# Nanobody mutations at a loop and helix of a bacterial urease-associated protein

The nanobody covers a surface of a bacterial urease-associated protein where loops meet a helix. One loop offers proline, asparagine, cysteines and exposed backbone, and another adds serine and phenylalanine. The helix presents leucines and alanines beside a glutamine and a glutamate.

Target sequence: MALELRPNCEGCDKDLPPAATDAMICSYECTWCSACVDRLRNVCPNCGGGFVPRPIRPATEWRPGLSVAQRPASTRRVHMSFSWVQAQELSAALAGIDPAAR

Starting nanobody: QVQLQESGGGLVQAGGSLRLSCAASEHTFKSFKMGWFRQAPGKEREFVAAILVKIGLPYYADSVKGRFTISRDNAKRTQYLQMSSLKPEDTAVYYCAATNYFRLGFDEENFDYWGQGTQVTVSS

The two are predicted to dock like this:
Amino acid sequence: MALELRPNCEGCDKDLPPAATDAMICSYECTWCSACVDRLRNVCPNCGGGFVPRPIRPATEWRPGLSVAQRPASTRRVHMSFSWVQAQELSAALAGIDPAAR
Amino acid sequence: QVQLQESGGGLVQAGGSLRLSCAASEHTFKSFKMGWFRQAPGKEREFVAAILVKIGLPYYADSVKGRFTISRDNAKRTQYLQMSSLKPEDTAVYYCAATNYFRLGFDEENFDYWGQGTQVTVSS
């Protein structure tokens, strides 16, 4: 199973195509842009964990069968179902705890 | 098998107070999120309050902030909704709800277990 490349930030709906350098993912692959991750203070509203930069999937097929064209991004857009106030209250509760200790 | 059971509803005068109880099974009491919804006649069920159980972080609907408080008694496996300064608009069937999944949202779709409800009637 390859990492699912999701098309947008759940917070602001910004497009995050496979080559985007500001896409961030949590351990369950929810996808947010780096600006929204800063607003979340590195607390995922969907799992409570932290975020890492999303790896780039190459457009060039350096190895047979492995490229964005061969393994395309998902087209399903997801949006946060809660308010920023609600998310930031969770962030205030958890951001002071290192992700590894959560 | 009853996972959640509400009690404590009744008739109360405006300005009065009432405490609802939600007795839960051990499994359901340790849910990620437990809370309360209410449904007035002819209206959709609406969010009232919930707590992110392990964190201890409560959330309240704007219409009840400052008047309602969630508390929990671990020994009795019971969650309470303390209601104060009650208004006729608070008249509804109140439901206890819970979910084991980490989902921050508070729409009814985000809760998996539901009690049968308890009637609260606030008279003038």
């Amino acid at each position: 199973m390859a990492l699912e490349l999701r098309p947008n930030c759940e917070g602001c709906d910004k497009d995050l195509p496979p080559a985007a350098t500001d896409a961030m993912i949590c351990s369950y692959e929810c996808t947010w842009c780096s600006a929204c991750v800063d607003r979340l203070r590195n607390v995922c509203p969907n799992c409570g964990g932290g975020f890492v930069p999303r790896p780039i999937r190459p457009a060039t097929e350096w190895r047979p069968g492995l490229s964005v064209a061969q393994r395309p991004a998902s087209t399903r857009r997801v949006h946060m179902s809660f308010s920023w106030v609600q998310a930031q209250e969770l962030s205030a509760a958890l951001a002071g705890i290192d992700p590894a200790a959560r | 098998q009853v996972q959640l059971q509400e009690s404590g509803g009744g008739l109360v005068q405006a300005g009065g107070s009432l405490r609802l109880s939600c007795a839960a099974s051990e499994h359901t009491f340790k849910s990620f999120k437990m809370g309360w919804f209410r449904q007035a006649p002819g209206k959709e069920r609406e969010f009232v309050a919930a707590i992110l159980v392990k964190i201890g972080l409560p959330y309240y609907a704007d219409s009840v902030k400052g008047r309602f408080t969630i508390s929990r008694d671990n020994a009795k496996r019971t969650q309470y909704l303390q209601m104060s300064s009650l208004k006729p608009e608070d008249t509804a069937v109140y439901y206890c709800a819970a979910t084991n999944y980490f989902r921050l949202g508070f729409d009814e779709e985000n809760f998996d277990y539901w009690g049968q409800g308890t009637q609260v009637t606030v008279s003038s």

All structures and effects described here come from computational prediction, not from measurement. Residues are numbered sequentially along each chain, without an antibody scheme. Each step mutates the parent, meaning the best design so far.

## CDR2 and CDR3 along the helix

Step 1 puts glycine in place of the binder's Tyr59 (CDR2) and leucine in place of Phe106 (CDR3), and scores far below the parent. Both original rings rest against target Gln86, while Tyr59 also touches Glu89 and hydrogen-bonds to the helix backbone. The variant cannot be placed reliably, perhaps because the helix loses this aromatic cover.

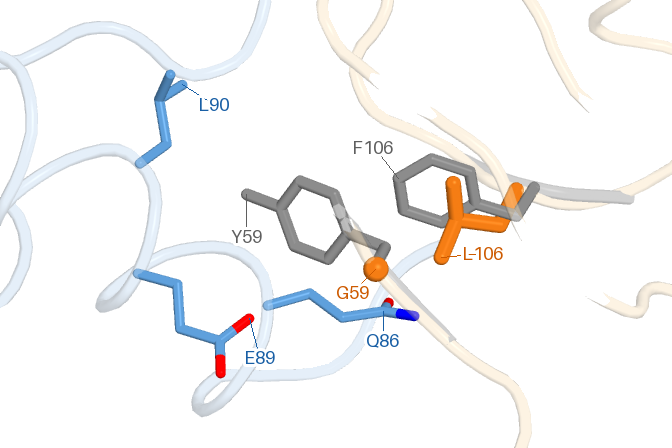
Glycine in place of Tyr59 and leucine in place of Phe106 near target Gln86, Glu89 and Leu90, with old side chains gray, new ones orange and target residues blue. Only one of the repeated predictions is pictured each time, with dashes for its possible hydrogen bonds; some don't hold up in repeat predictions, and the text doesn't count them.

Step 2, with phenylalanine in place of Leu104 and tyrosine in place of Phe106, greatly reduces predicted binding. Leu104 sits among target Pro45, Phe82, Gln86 and Ala87, where a ring may fit poorly. No dependable complex emerges to separate the two mutations.

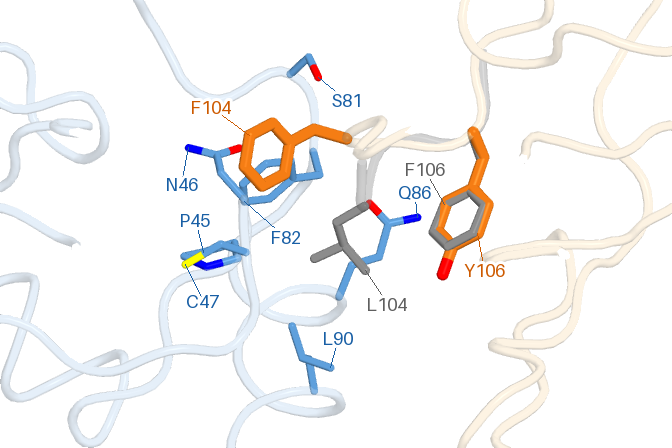
Phenylalanine in place of Leu104 and tyrosine in place of Phe106, overlaid on the parent's pose near target Pro45, Phe82 and Gln86.

In step 3, glutamate in place of Tyr59 with isoleucine in place of Phe102 is expected to hurt badly. Phe102 spans the target loop from Pro45 to Gly48 and reaches Leu90. Isoleucine may cover less of this patch, and glutamate may repel target Glu89, but the variant's position is uncertain.

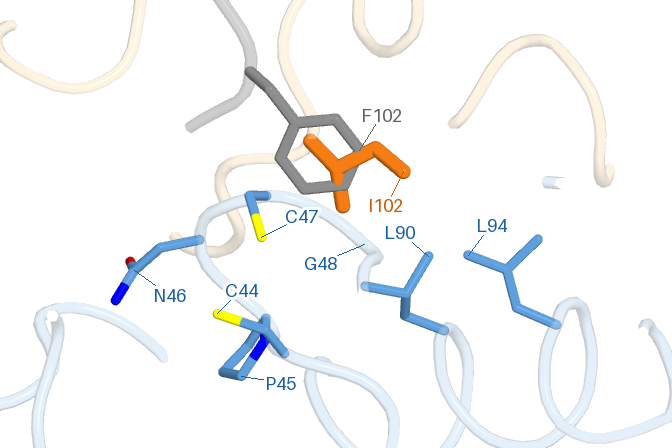
Isoleucine in place of Phe102 beside target Cys44 to Gly48, Leu90 and Leu94.

## Around target Asn46 and Leu90

Step 4 puts leucine in place of Arg103 in CDR3 and scores above the parent. Arginine has no stable contact, whereas leucine lies against target Asn46, Cys47 and Leu90 and forms a main-chain hydrogen bond with Asn46. Binder Leu104 also gains Leu90, while Phe102 releases Pro45, Cys47 and Gly48. A nonpolar side chain seems to suit this largely uncharged patch, and the variant becomes the parent.

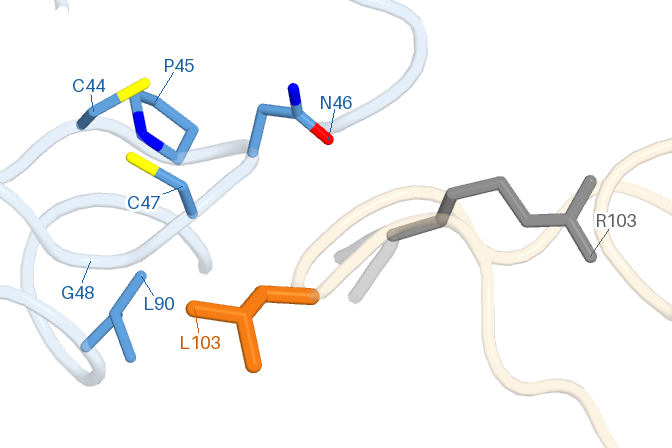
Leucine in place of Arg103 beside target Asn46, Cys47 and Leu90.

Step 5 combines phenylalanine in place of Tyr59 with alanine in place of Phe102, and predicted binding improves. Lacking the hydroxyl, Phe59 loses the hydrogen bonds to the helix but still meets target Gln86 and Glu89. Alanine keeps the contact with target Asn46. The hydroxyl and the ring at 102 thus appear dispensable here, although the contacts do not explain the gain. Both mutations are carried forward.

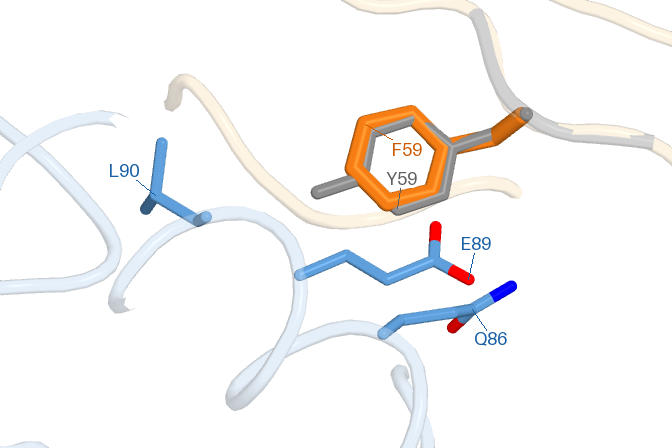
Phenylalanine in place of Tyr59 beside target Gln86, Glu89 and Leu90.

## Between target Pro45 and Phe82

Step 6 introduces tyrosine in place of Leu104 and tryptophan in place of Asp107, and scores far below the parent. Leu104 now nestles among target Pro45, Phe82, Ala87 and Leu90, with a backbone hydrogen bond to Pro45. Asp107, also in CDR3, only grazes target Ser81. The added bulk may be why no clear binding mode is found.

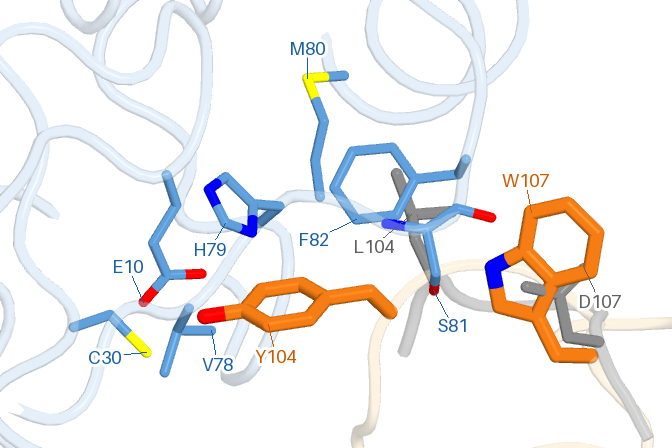
Tyrosine in place of Leu104 and tryptophan in place of Asp107, overlaid on the parent's pose with target Val78 to Phe82.

With valine in place of Leu104 and leucine in place of Asp107, step 7 sharply reduces predicted binding. The pair shortens a well-surrounded side chain and removes a peripheral charge near target Ser81. The resulting complex is too uncertain to interpret.

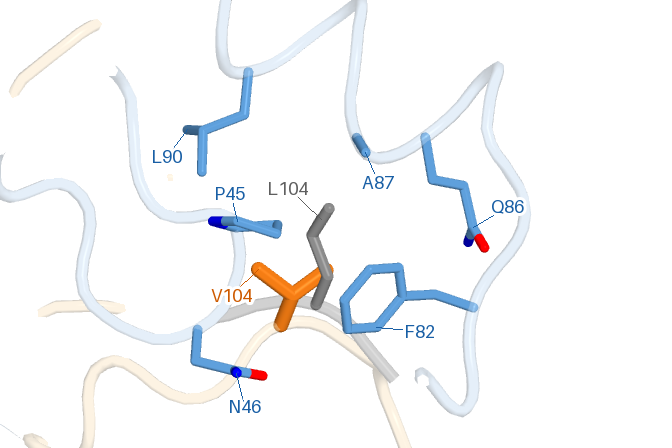
Valine in place of Leu104 near target Pro45, Asn46, Phe82 and Leu90.

Step 8 tests valine in place of Leu104 alone, and it too scores far below the parent. This single mutation is enough to lose a reliable placement. Valine is hydrophobic but shorter and branched next to the backbone, so it probably cannot bridge target Pro45, Phe82 and the helix as leucine does.

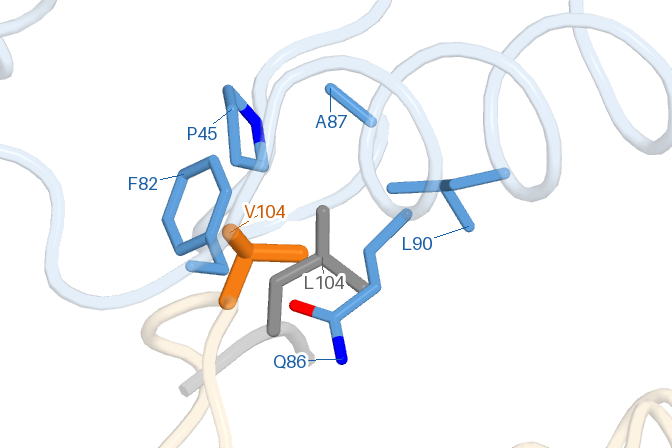
Valine in place of Leu104, overlaid on the parent's pose among target Pro45, Phe82, Ala87 and Leu90.

## The CDR3 contact segment and its neighbours

In step 9, tyrosine in place of Phe59 with threonine in place of Leu103 is expected to hurt severely. No trustworthy structure results. Since earlier parents accommodate Tyr59, suspicion falls on threonine, which offers less nonpolar surface to target Cys47 and Leu90.

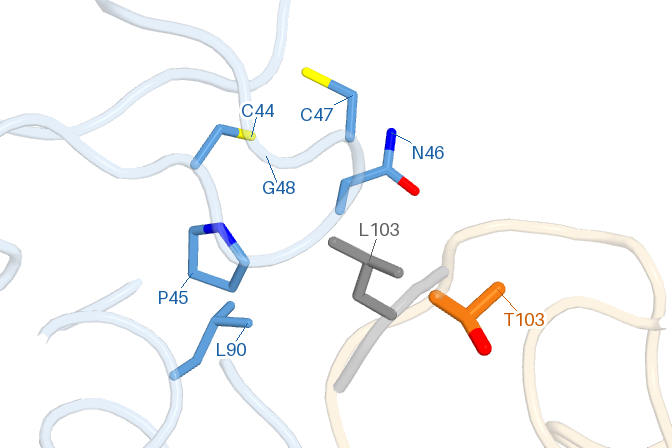
Threonine in place of Leu103, overlaid on the parent's pose near target Asn46, Cys47 and Leu90.

Step 10 pairs tyrosine in place of Leu104 with asparagine in place of Asp107, and predicted binding falls steeply. The placement is again unresolved despite a much milder change at 107. This suggests that tyrosine fits poorly between target Pro45 and Phe82.

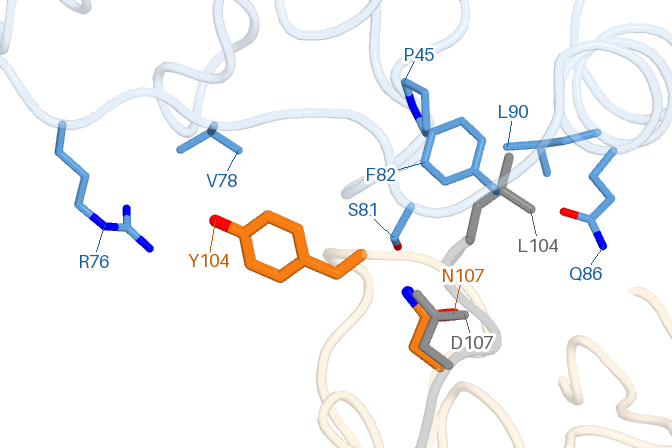
Tyrosine in place of Leu104 and asparagine in place of Asp107, overlaid on the parent's pose near target Pro45, Ser81 and Phe82.

Step 11, with phenylalanine in place of Leu103 and valine in place of Leu104, scores far below the parent. Both leucines that hold the target's Pro45 loop are replaced, and no clear arrangement remains. Valine alone suffices for such a drop, so little can be learned about phenylalanine.

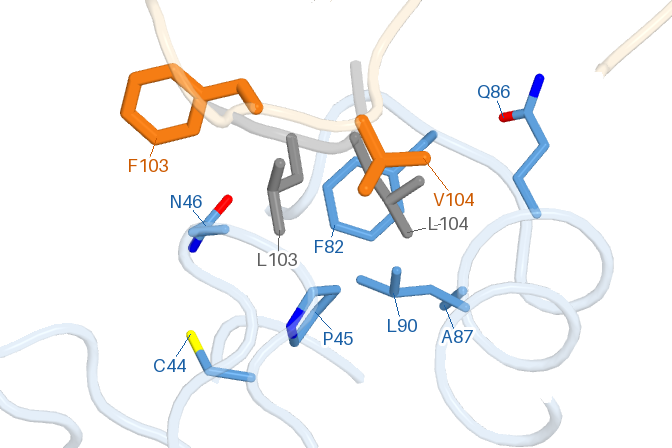
Phenylalanine in place of Leu103 and valine in place of Leu104 near target Pro45, Asn46, Phe82 and Leu90.

Step 12 brings valine in place of Ala102 and tyrosine in place of Phe106, strongly reducing predicted binding. The parent's residues touch target Asn46 and Gln86, respectively. Branching could crowd the loop, or the hydroxyl could sit poorly by the helix, but the model is too uncertain to decide.

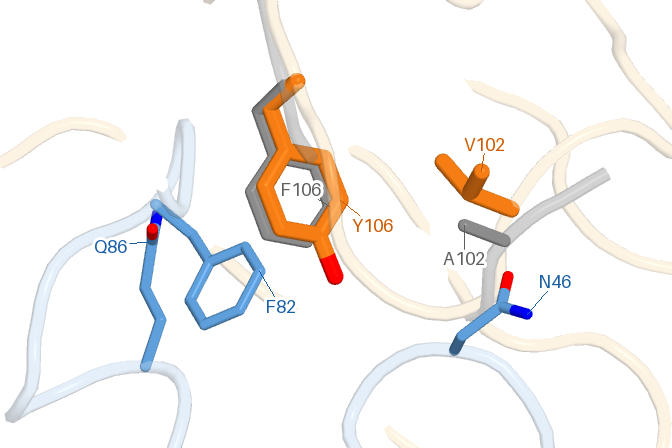
Valine in place of Ala102 and tyrosine in place of Phe106 with target Asn46, Phe82 and Gln86.

## The Ser81 rim and the loop–helix face

Step 13 puts lysine in place of Gly105 and glutamate in place of Asp107, and scores far below the parent. Both positions still brush target Ser81, and only a faint contact between residue 105 and target Phe82 disappears. That hardly explains the loss, though glycine may allow a CDR3 turn that lysine disfavors.

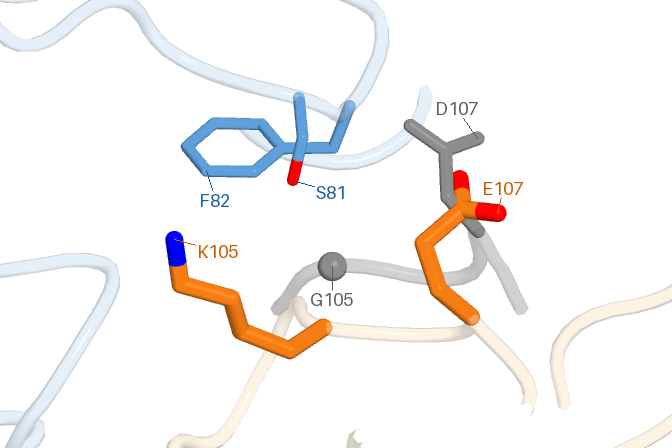
Lysine in place of Gly105 and glutamate in place of Asp107 beside target Ser81 and Phe82.

In step 14, proline in place of Ile55 with tyrosine in place of Leu103 is expected to hurt greatly. Ile55 in CDR2 leans on target Leu94, and Leu103 links the Asn46 loop to Leu90. Proline might distort CDR2 and tyrosine might be too large, but the variant has no settled position to inspect.

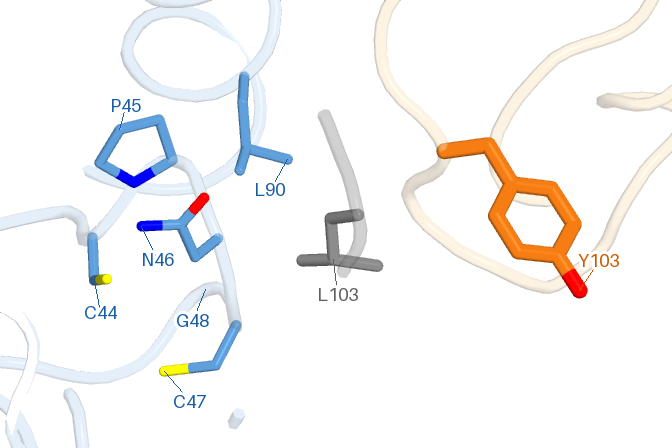
Tyrosine in place of Leu103 near target Asn46, Cys47 and Leu90.

Step 15 introduces glycine in place of Tyr101 and aspartate in place of Asn110, both in CDR3, and predicted binding improves. Before and after, position 101 has no lasting target contact and position 110 merely skims target Ser81. The cause may therefore lie in loop shape or charge. Both mutations join the parent.

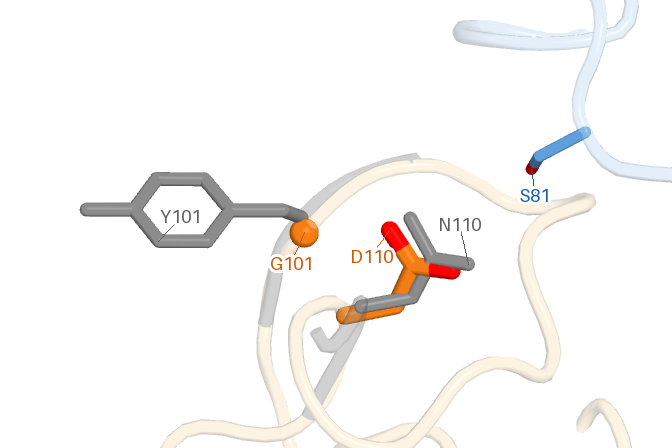
Glycine in place of Tyr101 and aspartate in place of Asn110, with target Ser81.

Step 16, with tyrosine in place of Phe59 and arginine in place of Leu103, scores far below the parent. Both are starting residues, yet no credible complex is now predicted. One possibility is that, with Phe102 already gone, removing Leu103 leaves target Cys47 and its surroundings without hydrophobic cover.

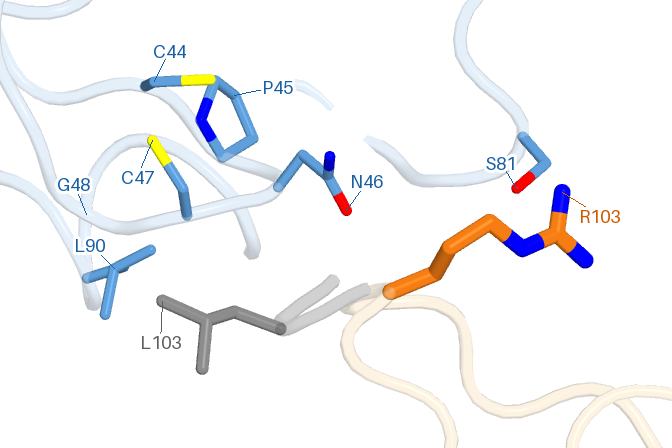
Arginine in place of Leu103 near target Asn46, Cys47, Ser81 and Leu90.

Step 17 combines threonine in place of Phe59 with leucine in place of Phe106, and predicted binding is much reduced. As in step 1, both rings against target Gln86 are removed and the placement becomes uncertain, so neither loss can be blamed alone.

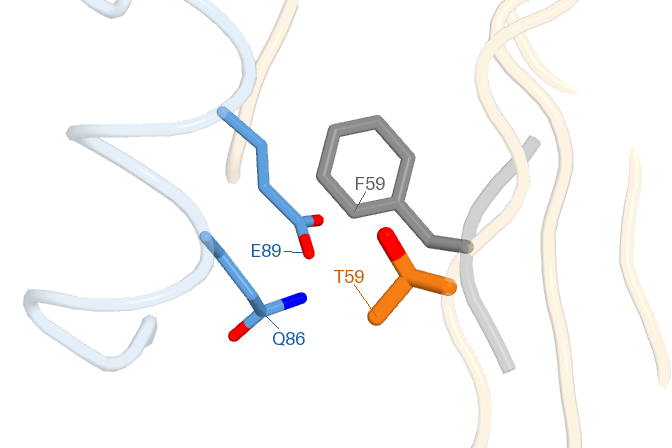
Threonine in place of Phe59 beside target Gln86 and Glu89.

## The whole interface

The best design is the parent formed in step 15, which scores far above the start. It carries Phe59, Gly101, Ala102, Leu103 and Asp110.

Final nanobody: QVQLQESGGGLVQAGGSLRLSCAASEHTFKSFKMGWFRQAPGKEREFVAAILVKIGLPFYADSVKGRFTISRDNAKRTQYLQMSSLKPEDTAVYYCAATNGALLGFDEEDFDYWGQGTQVTVSS

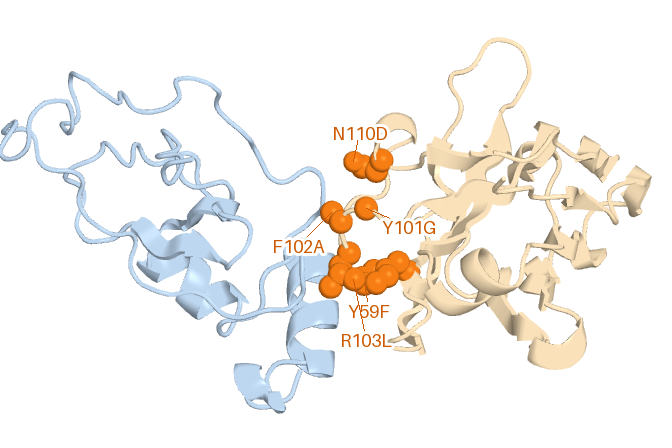
The final complex, with the target pale blue, the binder pale orange and side chains that differ from the start as orange spheres.

The predictions favor adjacent leucines at binder positions 103 and 104. Their backbones hydrogen-bond to the target loop at Pro45 and Asn46, while their side chains together reach Cys47, Phe82, Ala87 and Leu90. Around them, binder Phe59 and Phe106 cover target Gln86, and Ile55 meets Leu94. Alanine suffices at 102 once Leu103 is present, and Gly101 and Asp110 are favored as a pair.

The clearest thing to avoid is valine at 104. On the weaker evidence of paired mutations, the predictions also disfavor rings at 103 or 104, polar residues at 103, removing the rings at both 59 and 106, tyrosine at 106, and lysine at 105 with glutamate at 107. This surface appears to want hydrophobic side chains of a particular length and shape, as extra bulk is not expected to help in any combination tried.